# Reading a minibinder's interface with a Chthonomonas glutaredoxin

Our target is a Chthonomonas protein from the group of glutaredoxins and related proteins.

Target sequence: MIVVYSTAWCPDCLRARQVLKEAEVDFVEIDIERTPCAEEAMRAVNGNVGKVPTILIEAIPEERLVLVEPSDKELREVLAAYKRRREEGELGGRC

Starting minibinder: SGEEPIFTAEQAEVIIKALKEKGFDEDKVKKMVNSVSYVPELLANQVDFYTEKDIEALRVIYDVLKEKFPDVVEEYGLDEVFEAIFAAQ

Here is the predicted structure of the unmutated complex.
């Protein structure tokens, strides 16, 4: 599961959105300017910081990461690890 | 170059002023102008995130750029960027 707190018109948000699309991962985007209480929810998970993008990444229920304004390189590395971890969970659940 | 803004602060203020005069929200227009300035090459690939008001504001931005800063439009290929945005809607 990936959740992105963002705005439509933030350069860092546009960069992160592009990296997520290139990684071909499913994600939910929450526009903090359009969703009531979304900025408060974002601040609750990122240490009360008003910075976008804030990205929640949870490959399995016990492994939640919170990224605040990650670089493209950092986000790519985390997404690669996320994809590997999800594949391990799917294969392990099979046999 | 790819990580530098394509607008000077003065150019950005001219565009922002034009958007404000047309009744667009000041906080949002500053963010839009900043995004056009820093990441123009990403805009056409993300049209599915834009509202109808966003598209209206982008038309104003493009019109101002063509009228007042045609050298910027030519140097950074902004005709292609904006035409792709408007074609995708």
């Amino acid at each position: 599961m990936i959740v992105v707190y963002s705005t439509a018109w933030c350069p860092d948000c546009l960069r992160a959105r592009q990296v997520l699309k290139e990684a071909e991962v499913d994600f939910v985007e929450i526009d903090i300017e359009r969703t009531p209480c979304a900025e408060e929810a974002m601040r609750a998970v990122n240490g009360n910081v008003g910075k976008v993008p804030t990205i929640l990444i949870e490959a399995i229920p016990e492994e939640r990461l919170v990224l605040v304004e990650p670089s493209d390189k950092e986000l790519r590395e985390v997404l690669a690890a996320y994809k590997r971890r999800r594949e391990e969970g799917e294969l392990g659940g099979r046999c | 170059s790819g990580e530098e803004p394509i607008f000077t602060a003065e150019q950005a203020e001219v565009i922002i002023k034009a958007l404000k005069e047309k009744g667009f929200d000041e906080d949002k227009v500053k963010k839009m102008v900043n995004s056009v300035s820093y990441v123009p090459e990403l805009l056409a690939n993300q049209v599915d995130f834009y509202t109808e008001k966003d598209i209206e504001a982008l038309r104003v931005i493009y019109d101002v750029l063509k009228e007042k800063f045609p050298d910027v439009v030519e140097e950074y290929g902004l005709d292609e960027v904006f035409e792709a945005i408007f074609a995708a809607q």

Nothing you are about to see was made or tested in a laboratory: both structures and binding effects are predictions.

## The patch around the target's W9

Trial 1 makes two mutations in the binder's second helix: S to V at position 35 and Y to L at position 38. S35 rests against the target's W9, and Y38 against its P11. The modelled interface improves, and this becomes our baseline, the design to beat. L38 stays on P11, while V35 reaches the target's W9, C10, P11 and L14. Valine plausibly suits this greasy patch better than serine, though we cannot divide the credit between the mutations.

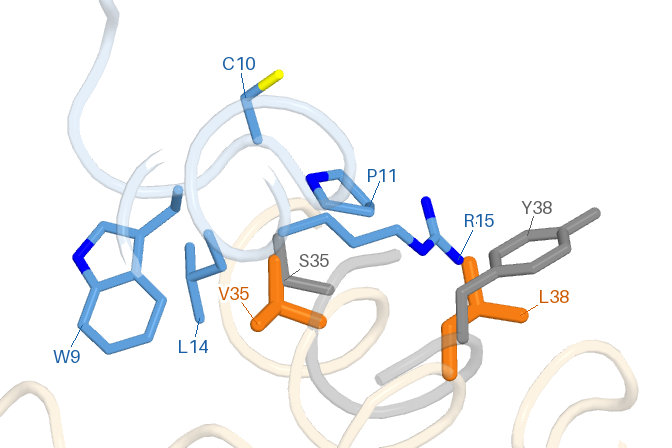
S to V at 35 and Y to L at 38 beside the target's W9, C10, P11, L14 and R15, with old side chains gray, new ones orange and target residues blue. In every panel, a dashed line is a polar contact in that particular model; the text counts only contacts that most of the models share.

Trial 2 takes K to H at position 31, M to Y at 32, L to D at 42 and L to K at 43. On the target, K31 forms a salt bridge with E33, M32 leans on W9, L42 covers L14, R15 and Q18, and L43 grazes W9 and L14. Predicted binding suffers badly, and no reliable complex emerges. Putting charges in place of the leucines may be costly, but any of the four could be responsible.

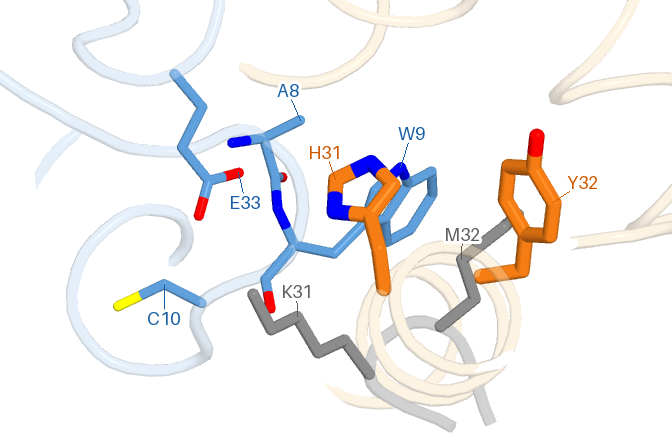
K to H at 31 and M to Y at 32, overlaid on the baseline pose near the target's A8, W9, C10 and E33.

Trial 3 is D to N at position 54, in the fourth helix. The aspartate lies against the target's W9, hydrogen-bonds to it, and pairs with the target's R34. This mutation is expected to hurt. Asparagine still touches W9 but loses both the hydrogen bond and the salt bridge. Since the two side chains are nearly the same size, the negative charge probably matters.

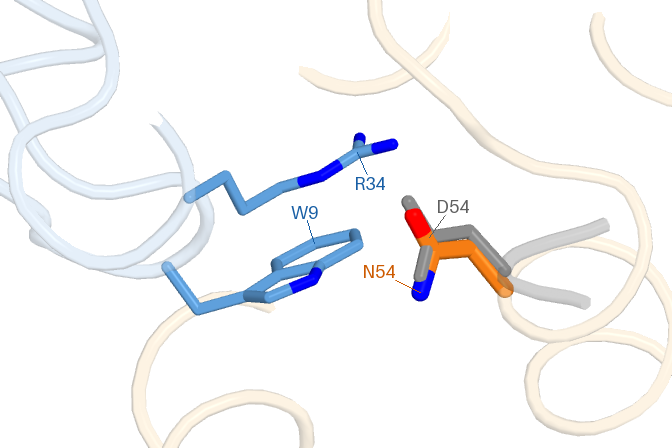
D to N at 54, with the target's W9 and R34.

## Binder positions 35 and 45

Trial 4 combines V to Y at position 35 with N to Q at position 45. V35 sits among the target's W9, C10, P11 and L14. N45, in the third helix, hydrogen-bonds to the target's Q18 and has a backbone hydrogen bond with its K21. The modelled interface deteriorates sharply, leaving no trustworthy pose. Tyrosine may be too large for valine's niche, although the second mutation clouds that reading.

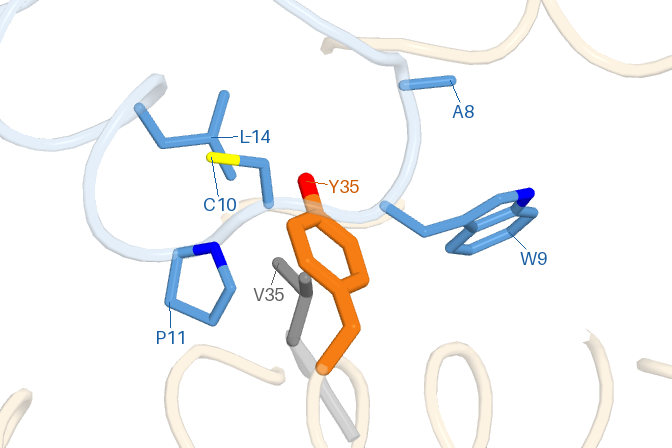
V to Y at 35, with the target's A8, W9, C10, P11 and L14.

In trial 5 we have only N to D at position 45, the residue linked to the target's Q18 and K21. Predicted binding is about the same, so the baseline stays. The backbone bond to K21 survives and the bond to Q18 goes, which suggests that the latter contributes little.

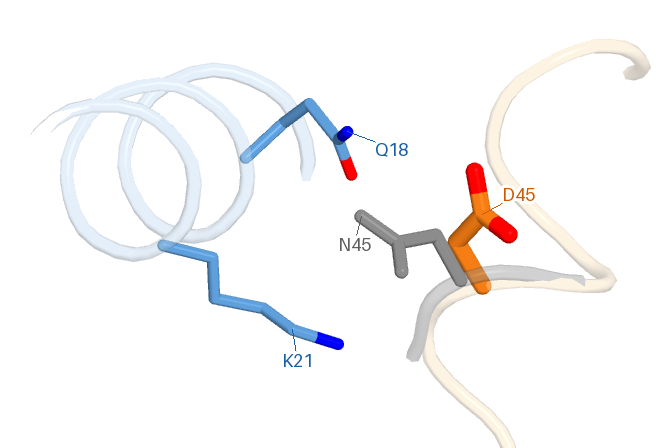
N to D at 45, with the target's Q18 and K21.

Trial 6 changes V to Q at position 35, again in the niche formed by the target's W9, C10, P11 and L14. It is predicted to impair binding severely, and the binder cannot be placed with confidence. This time a single mutation is responsible. Glutamine is longer and more polar than valine, so I infer that this spot prefers something compact and hydrophobic.

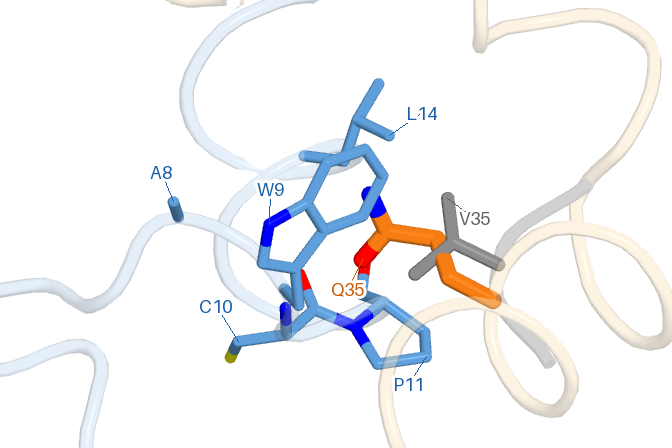
V to Q at 35, with the target's A8, W9, C10, P11 and L14.

## Around W9 and along the target's helix

Trial 7 is Y to F at position 50, a binder loop residue lying against the target's W9. Removing the hydroxyl is expected to help, and we have a new baseline. F50 keeps the contact, and the binder's K31 and L43 now settle against W9 too. Perhaps the less polar ring lets its neighbours close in around the tryptophan.

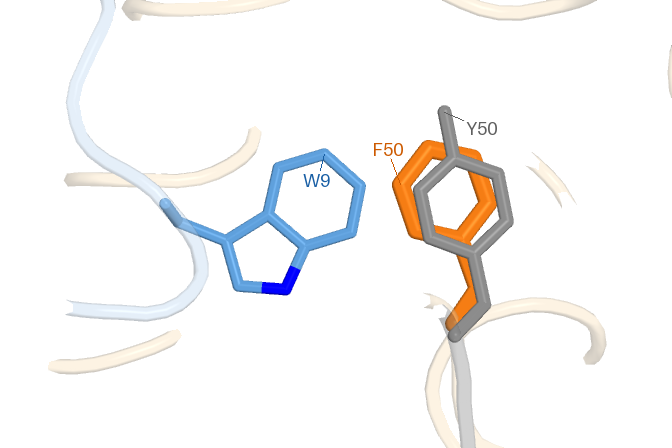
Y to F at 50, with the target's W9.

Trial 8 pairs K to Y at position 31 with L to F at position 58. Both original residues touch the target's W9, and K31 also bridges to its E33. The modelled interface deteriorates drastically, with no dependable pose to inspect. The added rings might crowd W9, but we cannot tell which does the damage.

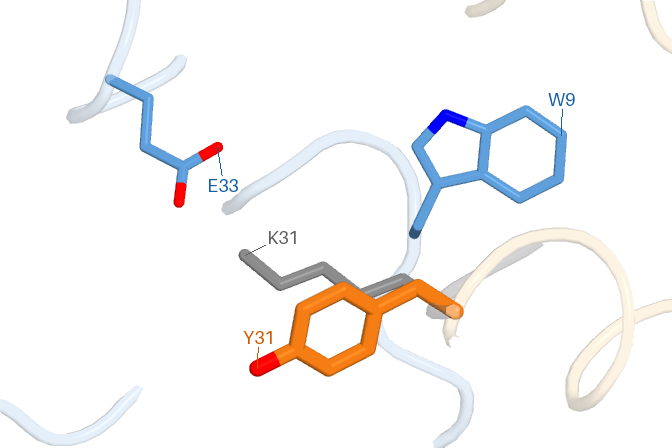
K to Y at 31, with the target's W9 and E33.

Trial 9 brings E to F at position 3, L to E at 42, L to V at 43 and D to E at 54. On the target, E3 pairs with R15, L42 covers L14, R15 and Q18, L43 touches W9, and D54 touches and hydrogen-bonds to W9. Together they are expected to hurt a great deal. F3 lies on P11 and R15 without the salt bridge, E42 lets go of R15, and V43 no longer reaches W9, although E54 holds on. The binder's K28 and K31 also leave W9, and its D48 loses a salt bridge to the target's K21. Thinner hydrophobic packing is one plausible cause.

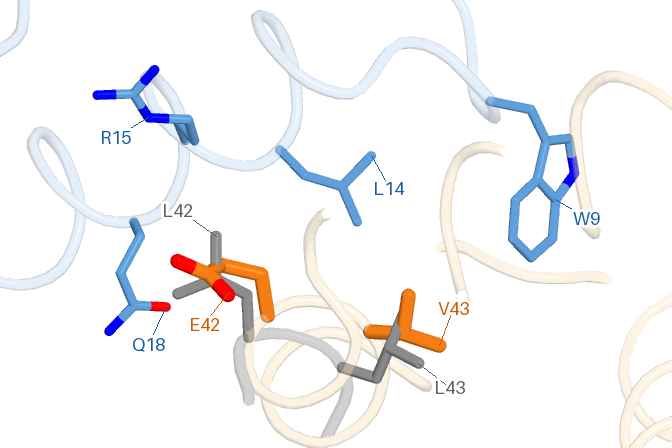
L to E at 42 and L to V at 43, with the target's W9, L14, R15 and Q18.

Trial 10 takes D to E at position 54 by itself, where aspartate hydrogen-bonds to the target's W9. The modelled interface comes out roughly level, and we keep the baseline. Glutamate preserves that bond and reaches the target's R34, while the binder's K28 and K31 slip off W9. Either acid seems acceptable, which points to the other mutations in trial 9.

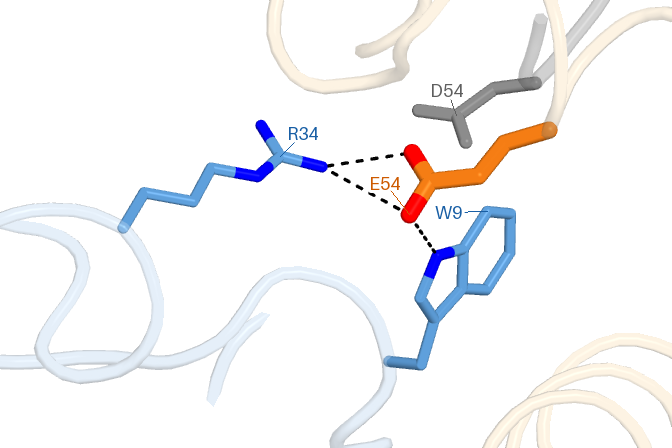
D to E at 54, with the target's W9 and R34.

Trial 11 is L to M at position 42, where leucine spans the target's L14, R15 and Q18. This is predicted to impair binding. Methionine retains only R15. Both side chains are hydrophobic, so leucine's branched shape is probably what fits this face of the helix.

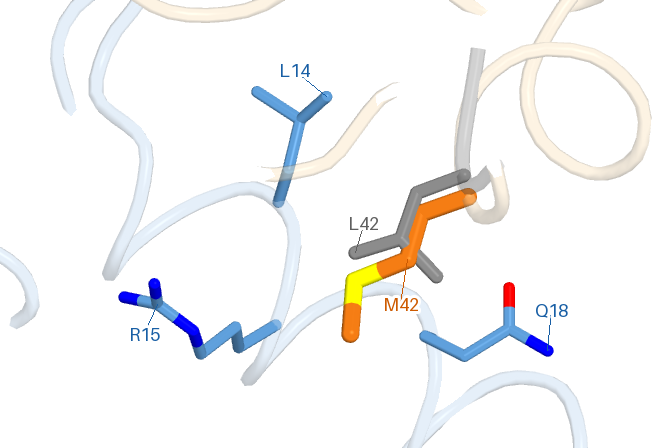
L to M at 42, with the target's L14, R15 and Q18.

Trial 12 makes the change F to M at position 49, whose ring rests on the target's R17, F27 and E29. The modelled interface improves, and M49 joins the baseline. It lies against the target's A8, E29 and D31. The binder's Q46 shifts a hydrogen bond from the backbone of the target's L14 to that of A8, and the binder's D48 pairs with R17. Some packing is lost elsewhere, but a flexible chain may follow this surface better than a rigid ring.

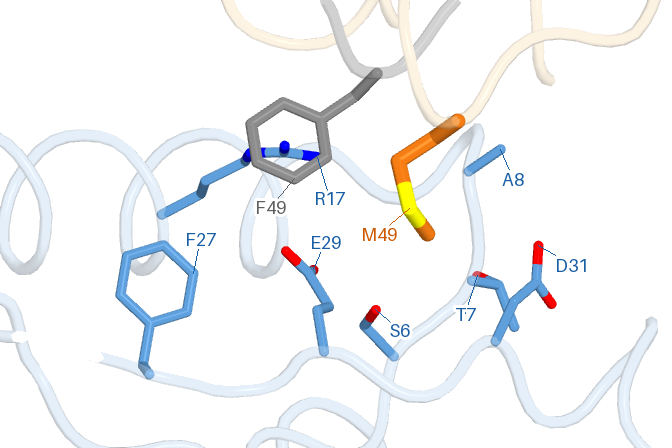
F to M at 49, with target residues including A8, R17, F27, E29 and D31.

Trial 13 changes K to R at position 28, L to P at 42, Q to R at 46 and F to H at 50. K28 and F50 touch the target's W9, and L42 covers its L14, R15 and Q18. Q46 rests on L14 and hydrogen-bonds to the target's R17 and A8 backbone. Predicted binding falls steeply, and no credible complex remains. Proline could disrupt the binder's helix, and R46 could repel R17, but neither is tested alone.

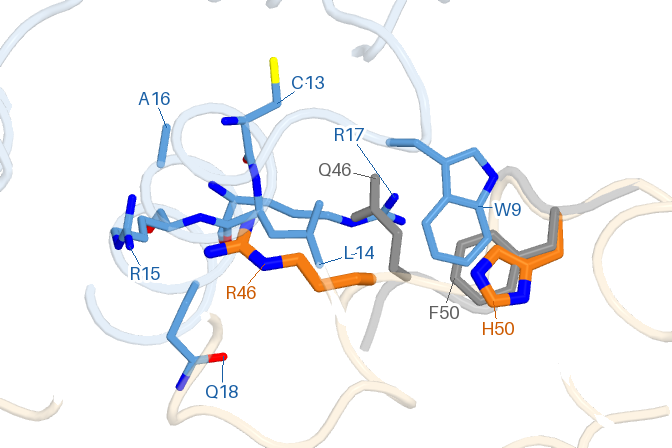
Q to R at 46 and F to H at 50, overlaid on the baseline pose with target residues including W9, L14 and R17.

## The charged rim

Trial 14 tries K to Q at position 31 and D to Y at position 48. These form salt bridges with the target's E33 and R17, respectively. Expected binding hardly moves, and the baseline stands. Q31 only brushes the target's W9 and E33, and Y48 skims its R17, K21 and E29. The binder's Q46 and M49 now lean on R17, possibly making up for the lost bridges.

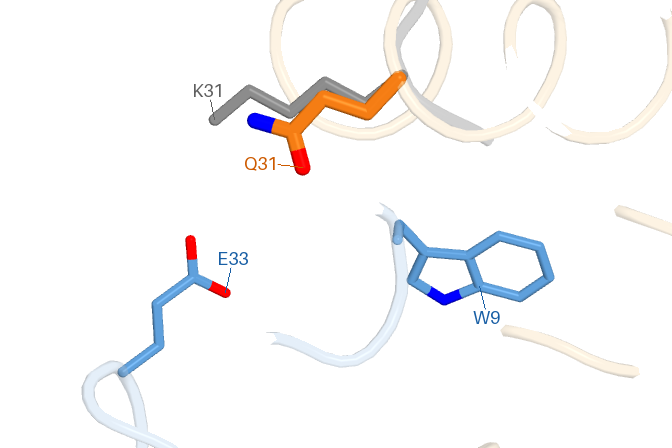
K to Q at 31, with the target's W9 and E33.

Trial 15 uses K to W at position 31, again with D to Y at position 48, replacing the same partners of the target's E33 and R17. The pair is predicted to impair binding heavily, and there is no convincing pose. Only position 31 differs from trial 14, so tryptophan is implicated. Its bulk may be the trouble, which would also fit the tyrosine in trial 8.

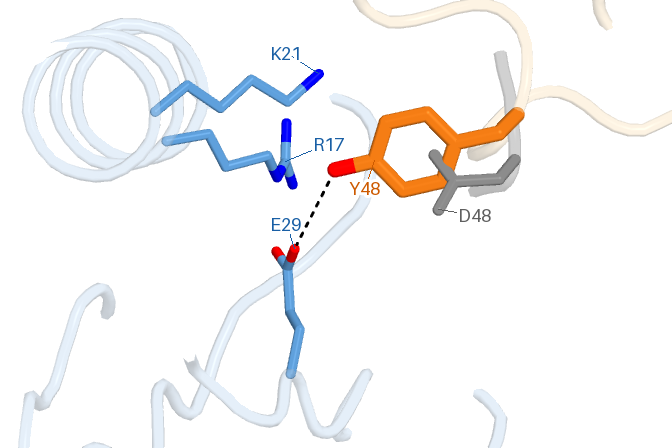
D to Y at 48, with the target's R17, K21 and E29.

Trial 16 combines K to R at position 28, K to Q at 31, D to Y at 48 and D to E at 54. K28 and D54 touch the target's W9, D54 also hydrogen-bonding to it, while K31 and D48 bridge to E33 and R17. The set is expected to help, and all four are kept. Q31 and Y48 remain peripheral. R28 and E54 keep the W9 contacts and form salt bridges with the target's E33 and R34, respectively, although R28 also nears the like-charged R34. These two mutations separate this design from trial 14, so their new pairings may explain the gain. Glutamate alone made little difference earlier, but arginine is never isolated.

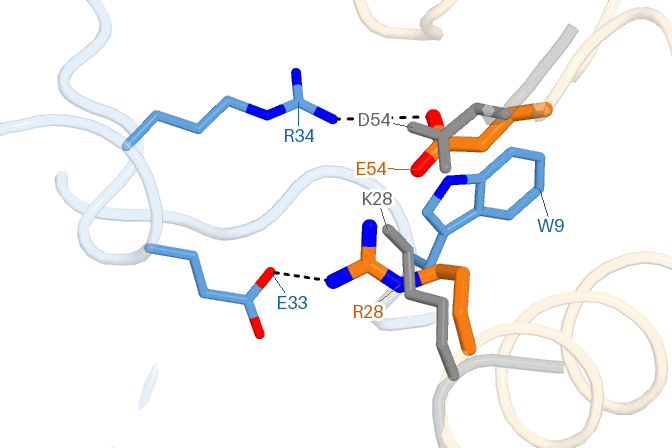
K to R at 28 and D to E at 54, with the target's W9, E33 and R34.

## What this target wants

Trial 16 gives our best design, carrying forward the mutations from trials 1, 7 and 12. Its modelled interface is confident and far better than the starting one.

Final minibinder: SGEEPIFTAEQAEVIIKALKEKGFDEDRVKQMVNVVSLVPELLANQVYMFTEKEIEALRVIYDVLKEKFPDVVEEYGLDEVFEAIFAAQ

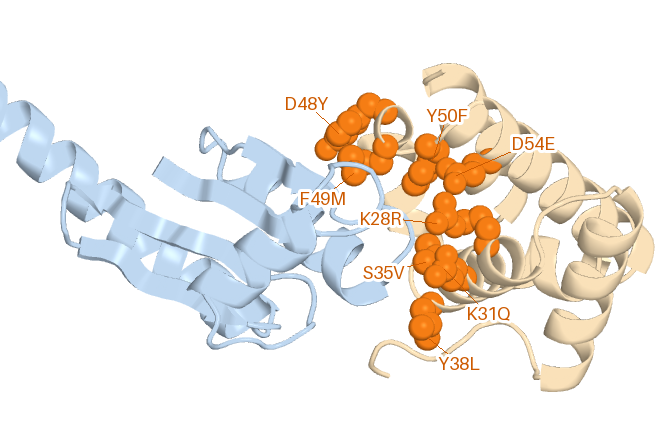
The whole final complex, with the target pale blue, the binder pale orange and side chains that differ from the start as orange spheres.

The predictions favor a snug, mostly hydrophobic enclosure for the target's W9, built from the binder's M32, V35, L43, F50 and L58. Position 35 does best with compact valine, and position 50 with a ring lacking the hydroxyl. At 54 they favor an acid that can hydrogen-bond to W9 and reach R34, in the best design accompanied by R28 pairing with the target's E33.

Along the target's P11 to Q18, the binder's L38, V39 and branched L42 supply the packing, and Q46 adds hydrogen bonds. Flexible methionine is preferred to phenylalanine at 49, while positions 45 and 48 appear more forgiving.

The predictions argue against glutamine at 35, tryptophan at 31, methionine at 42 and a neutral amide at 54. Tyrosine at 31 or 35, and charge or proline at 42, also look risky, though we see those only in combination with other mutations.